Q: The target is the bacterial small ribosomal subunit protein uS7: MPRKGHVRKRDSLLDTRFGNLAVTKFINKVMLDGKKSTAEKIVYEALDKAAEKLGVEPIEVFNKAMENVKPLVEVRSRRVGGATYQVPVEVAPARAQALAIRWIISYSRGKKGMPMNERLSREFIDAYKGEGSSIKKREDTHKMAEANRAFAHYRW

The starting minibinder is: PSLKEKILNKAQEVVEILEDEDFSFDKFYEAVTELEELAEESPDEDFANFKQVANAKDEFYKEGRQPTKEQRKVMVAFIKFMREILGR

Where do they meet?

A: Mainly along the binder's third and fourth helices. These cover a helical stretch of the target from K136 to F151, strand residues T84 to Q86, and the loop ending in W156. The structures and outcomes here all come from computation, with no assay behind them.

Q: The first step is M82F, in the binder's fourth helix. What happens?

A: Predicted affinity rises, and this becomes the running best. Methionine lies against target M144, while phenylalanine reaches A147 too, so the ring probably covers this nonpolar patch more fully. Binder F81 also gains contact with target M144, and binder Q71 hydrogen-bonds to the backbone of target R155.

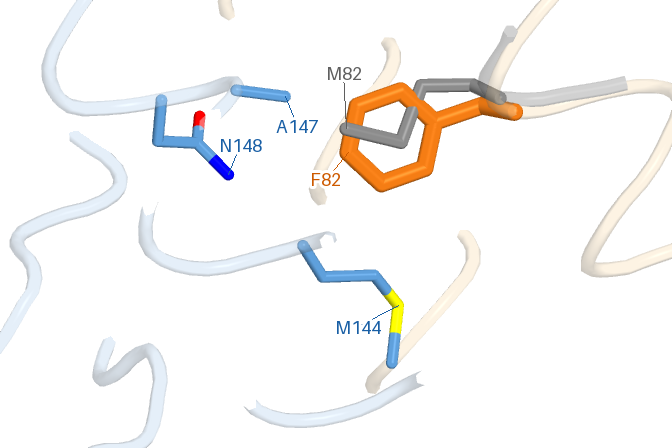
M82F beside target M144, A147 and N148, with the old side chain gray, the new one orange and target residues blue. Only one of the repeated predictions is pictured each time, with dashes for its possible hydrogen bonds; the text goes by what most predictions agree on, which may be fewer bonds.

Q: What about A56V, in the third helix?

A: It is predicted to stabilize the complex and is carried forward. Both side chains touch target F151 and W156, but valine's extra methyl groups may fit more snugly against those rings. The new hydrogen bond from binder Q71 disappears.

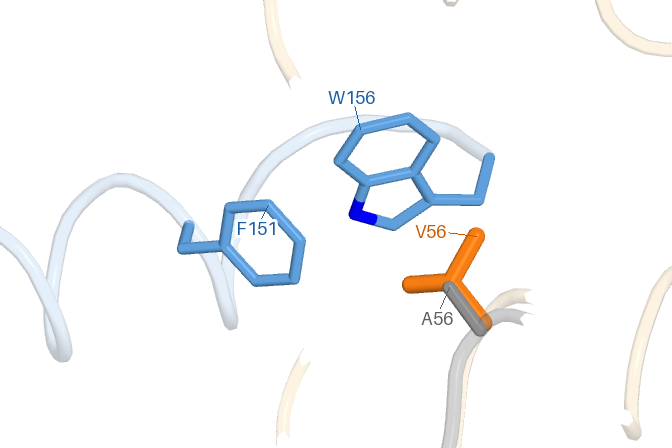
A56V with target F151 and W156.

Q: And R65H, in the loop between those helices?

A: It ranks about the same, so R65 stays. Arginine hydrogen-bonds to the backbone of target W156, whereas histidine finds no lasting contact. That bond apparently contributes little.

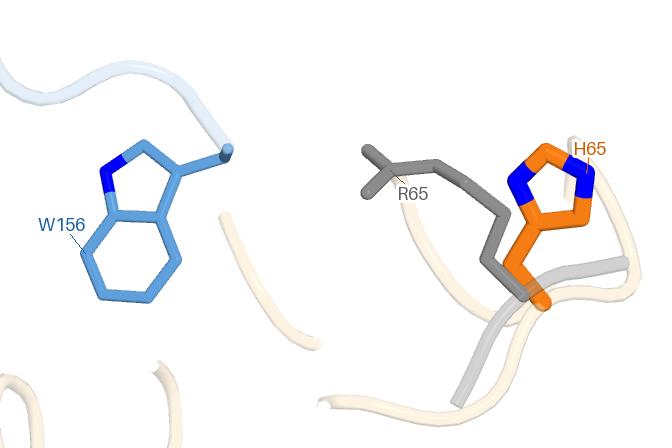
R65H with target W156.

Q: How do A48K in the third helix and F82Y in the fourth fare together?

A: The pair ranks higher, and both mutations join the running best. Tyrosine gives up target A147 but stays against M144, adding hydrogen bonds to that residue's backbone and to target N148, which loses its bond to binder Q52. At binder position 48, alanine grazes target Q86, and lysine only grazes S77 and Q86. The tyrosine hydroxyl is a plausible source of the gain, but this step cannot separate the two mutations.

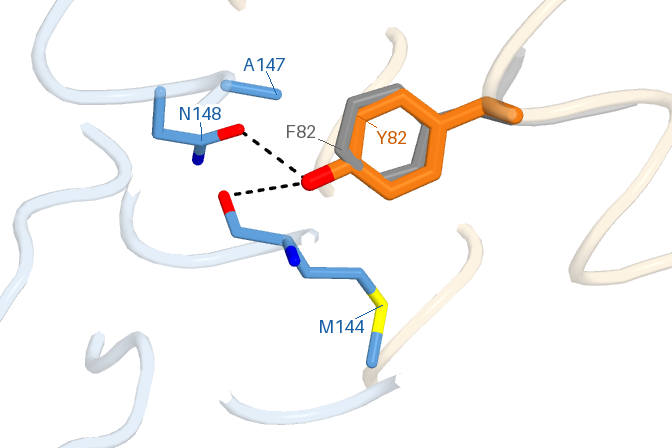
F82Y with target M144, A147 and N148.

Q: What does F60L do in the third helix?

A: Predicted affinity holds level, and F60 is retained. Its ring rests on target W156, which leucine does not consistently reach. Elsewhere, binder V74 picks up target F151 while binder F78 loses target A147. The ring at 60 seems dispensable.

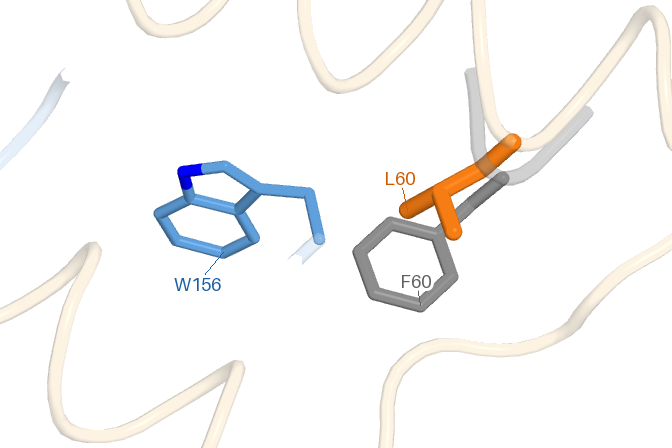
F60L with target W156.

Q: Back in the binder's loop, what about R65Q?

A: The ranking hardly moves, and the running best stands. Glutamine can donate hydrogen bonds, but it is shorter than arginine and does not maintain the one to the backbone of target W156. Again the loss has no evident cost.

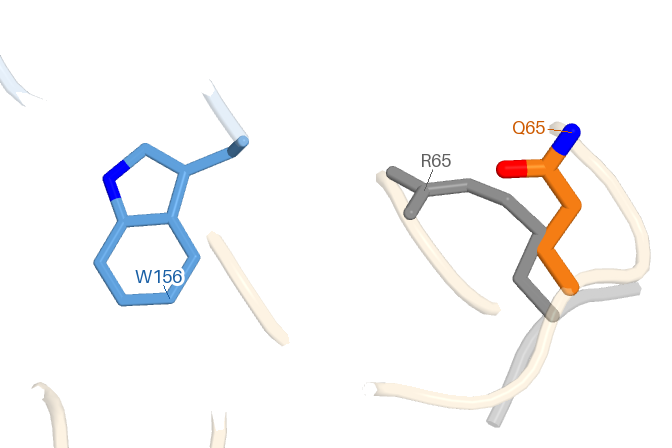
R65Q with target W156.

Q: And K51S, in the third helix?

A: It is predicted to be neutral, so K51 remains. Lysine leans on target T84, while serine hydrogen-bonds to that residue's backbone. One modest interaction may simply replace another along the strand.

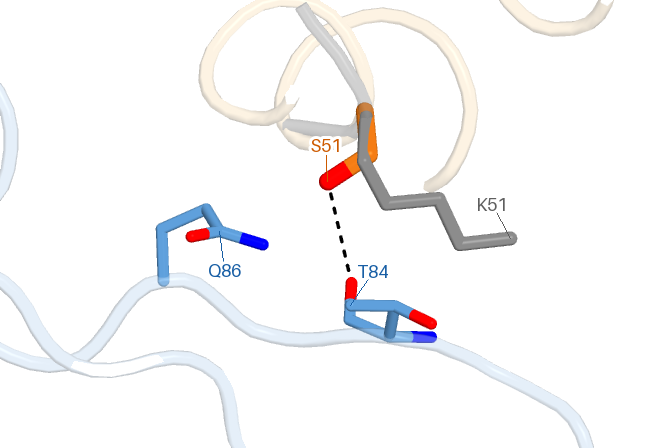
K51S with target T84 and Q86.

Q: How does M75L, in the fourth helix, compare?

A: It ranks alongside the running best and is not adopted. Leucine meets target F151 and W156 as methionine does, suggesting that either hydrophobic side chain suits these rings. Binder F78 loses target A147, and binder R88 comes near the similarly charged target K143, with no clear net effect.

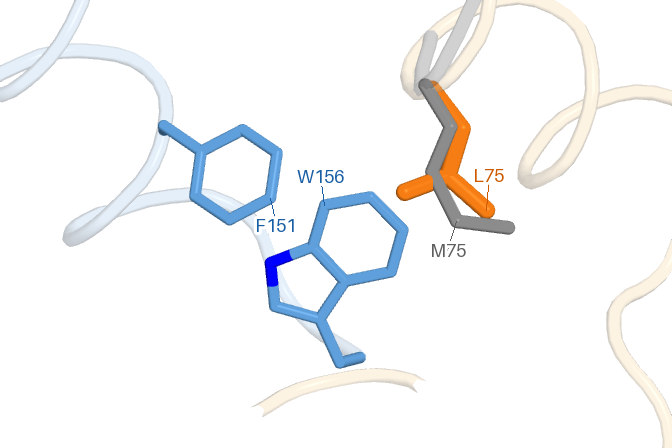
M75L with target F151 and W156.

Q: What follows from K51Q in the third helix with I85A in the fourth?

A: Predicted affinity falls sharply, and neither is kept. Glutamine preserves lysine's contact with target T84. Isoleucine, however, sits against target D140 and M144, which the much smaller alanine scarcely reaches. New contacts from binder Q52 to target N148 and binder L86 to target M144 do not compensate. Since position 51 tolerates serine, lost packing at 85 is the likelier cause, though neither mutation is tried alone.

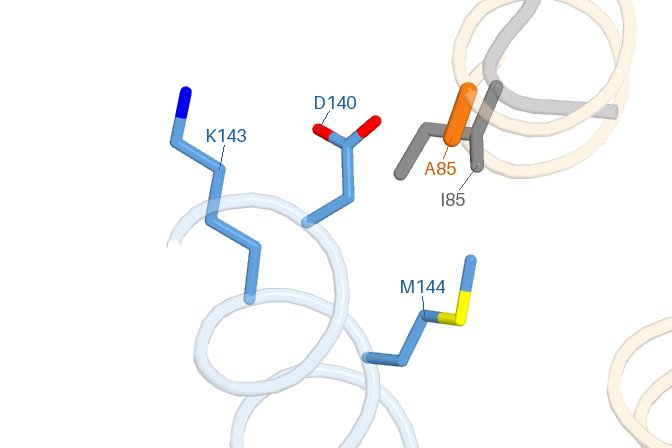
I85A with target D140, K143 and M144.

Q: What about F60V, in the third helix?

A: The complex is predicted to be about as stable as before, and F60 stays. Like leucine, valine lets go of target W156, and binder F78 loses target A147. This supports the idea that F60 adds little to the interface.

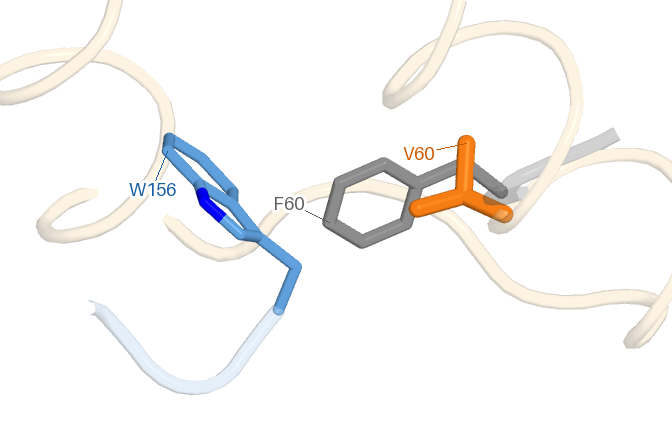
F60V with target W156.

Q: Suppose D46E in the third helix is combined with R65K in the loop?

A: That is predicted to destabilize the complex, so both are dropped. Glutamate keeps aspartate's salt bridge to target K137 and its contact with M144, while lysine loses the backbone bond to target W156. Target N148 also loses its contact with binder F78 and its hydrogen bond to binder Y82. Because other replacements at 65 are neutral, the longer acid at 46 may be disturbing the fit around N148, but its effect is not isolated.

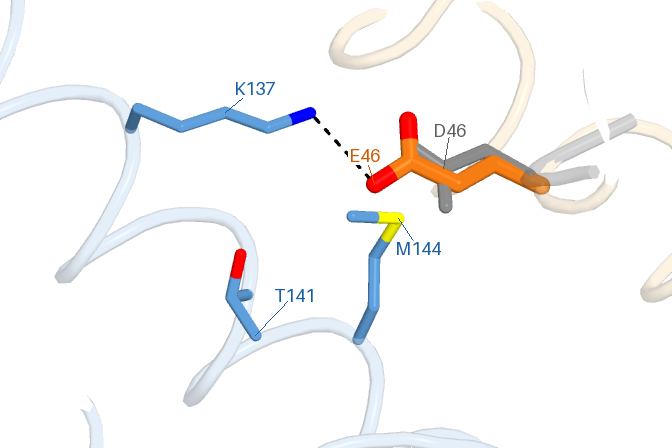
D46E with target K137, T141 and M144.

Q: What does R88L do at the binder's C-terminus?

A: Predicted affinity is essentially unchanged, and so R88 is kept. Arginine forms a salt bridge with target D140 but also lies near the positive K136. Leucine makes no persistent contact, so losing an attraction and a repulsion together may even out.

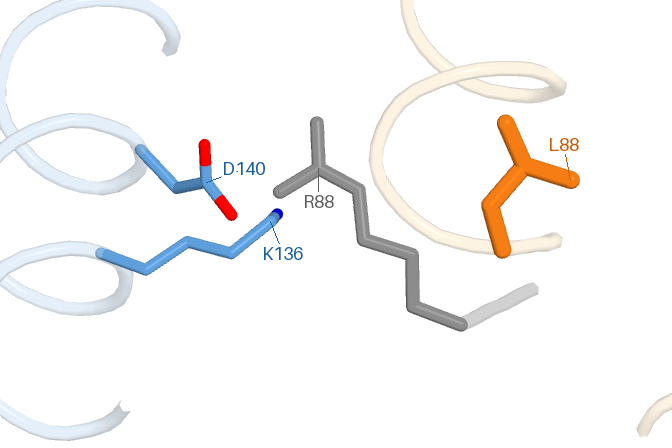
R88L with target K136 and D140.

Q: And R88A at the same position?

A: It ranks level too, leaving the running best in place. Alanine gives up both charge interactions and only brushes target K136, while binder F78 slips off target A147. The terminal side chain seems to matter little overall.

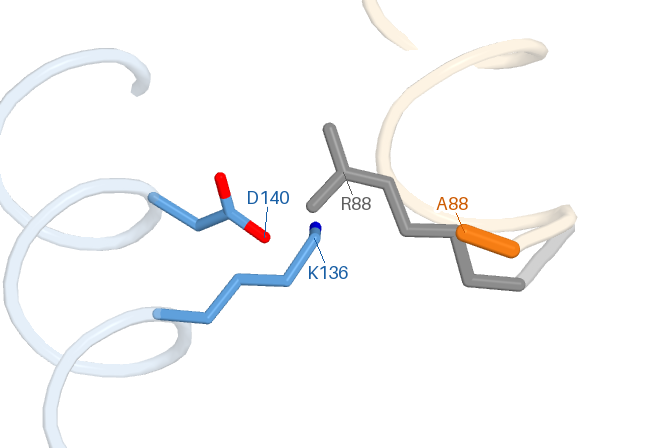
R88A with target K136 and D140.

Q: How about K48Y with V53W, both in the third helix?

A: The design ranks far lower and is set aside. Tyrosine at 48, like lysine, only skims target S77 and Q86. Valine at 53 hardly reaches target F151, whereas tryptophan presses against F151 and W156. Some contacts appear elsewhere, including binder F78 with target A150, but binder M75, Q71 and D46 lose target F151, W156 and M144, respectively. The bulky tryptophan may crowd out neighbors that already fit, although a contribution from K48Y cannot be excluded.

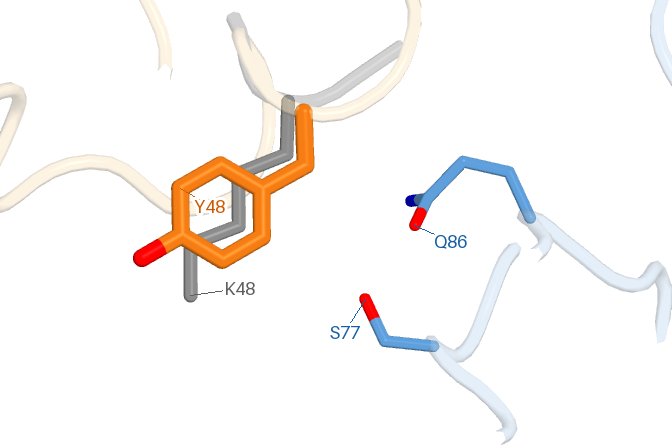
K48Y with target S77 and Q86.

Q: What happens with Q71E, in the fourth helix?

A: There is no appreciable shift in predicted affinity, and Q71 remains. Glutamate lies against target Y154 and W156 as glutamine does, so their shared shape may count for more than charge. Binder V74 gains target F151, and binder F78 loses target A147.

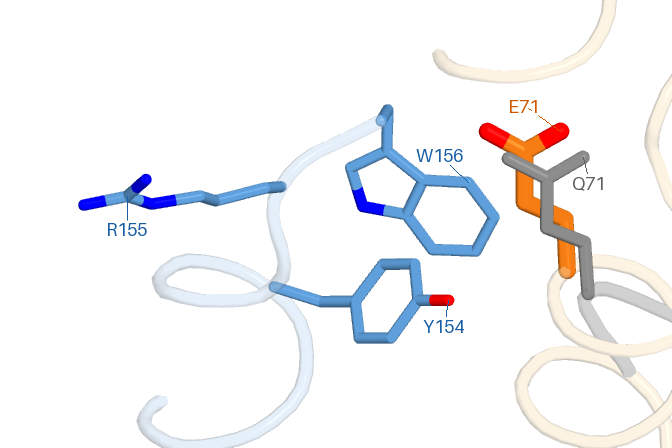
Q71E with target Y154, R155 and W156.

Q: Which design is best overall?

A: The one from the fourth step, which ranks far higher than the start and has a confidently predicted interface. It carries A48K, A56V and M82Y, the last reached by way of phenylalanine.

Its sequence is: PSLKEKILNKAQEVVEILEDEDFSFDKFYEAVTELEELAEESPDEDFKNFKQVANVKDEFYKEGRQPTKEQRKVMVAFIKFYREILGR

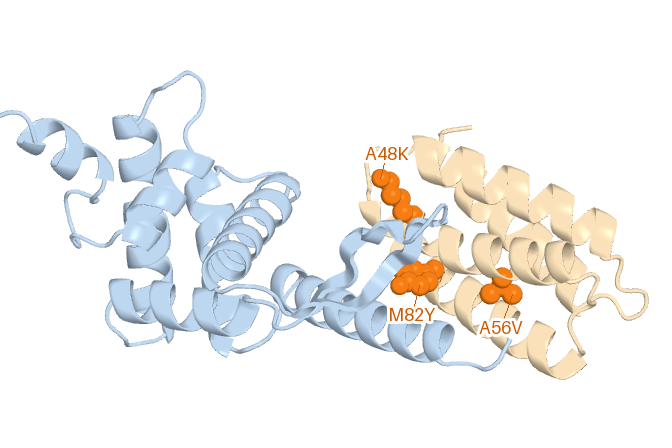
The whole final complex, with the target pale blue, the binder pale orange and side chains that differ from the start as orange spheres.

Q: So what does this target want from a binder?

A: The predictions favor close hydrophobic cover of two patches. Along the target helix around M144 and A147, that comes from binder F78, F81, Y82 and I85. An aromatic ring is preferred to methionine at 82, possibly with a hydroxyl to reach target N148, and 85 probably needs a substantial aliphatic side chain. Around target F151, Y154 and W156, the cover includes the medium-sized binder residues V56, V74 and M75, with valine beating alanine at 56 and leucine serving equally at 75.

Polar contacts border these patches in the model: binder D46 pairs with target K137, binder N49 bonds to target N148, and binder Q52 and N55 bond to the backbone of the target strand. None of these binder residues is mutated alone, so their individual worth is unknown.

Binder positions 51, 60, 65, 71 and 88 accept the single mutations tried without benefit. The changes to avoid appear to be shrinking 85, putting a bulky ring at 53 and lengthening the acid at 46, though each warning is inferred from a pair of mutations.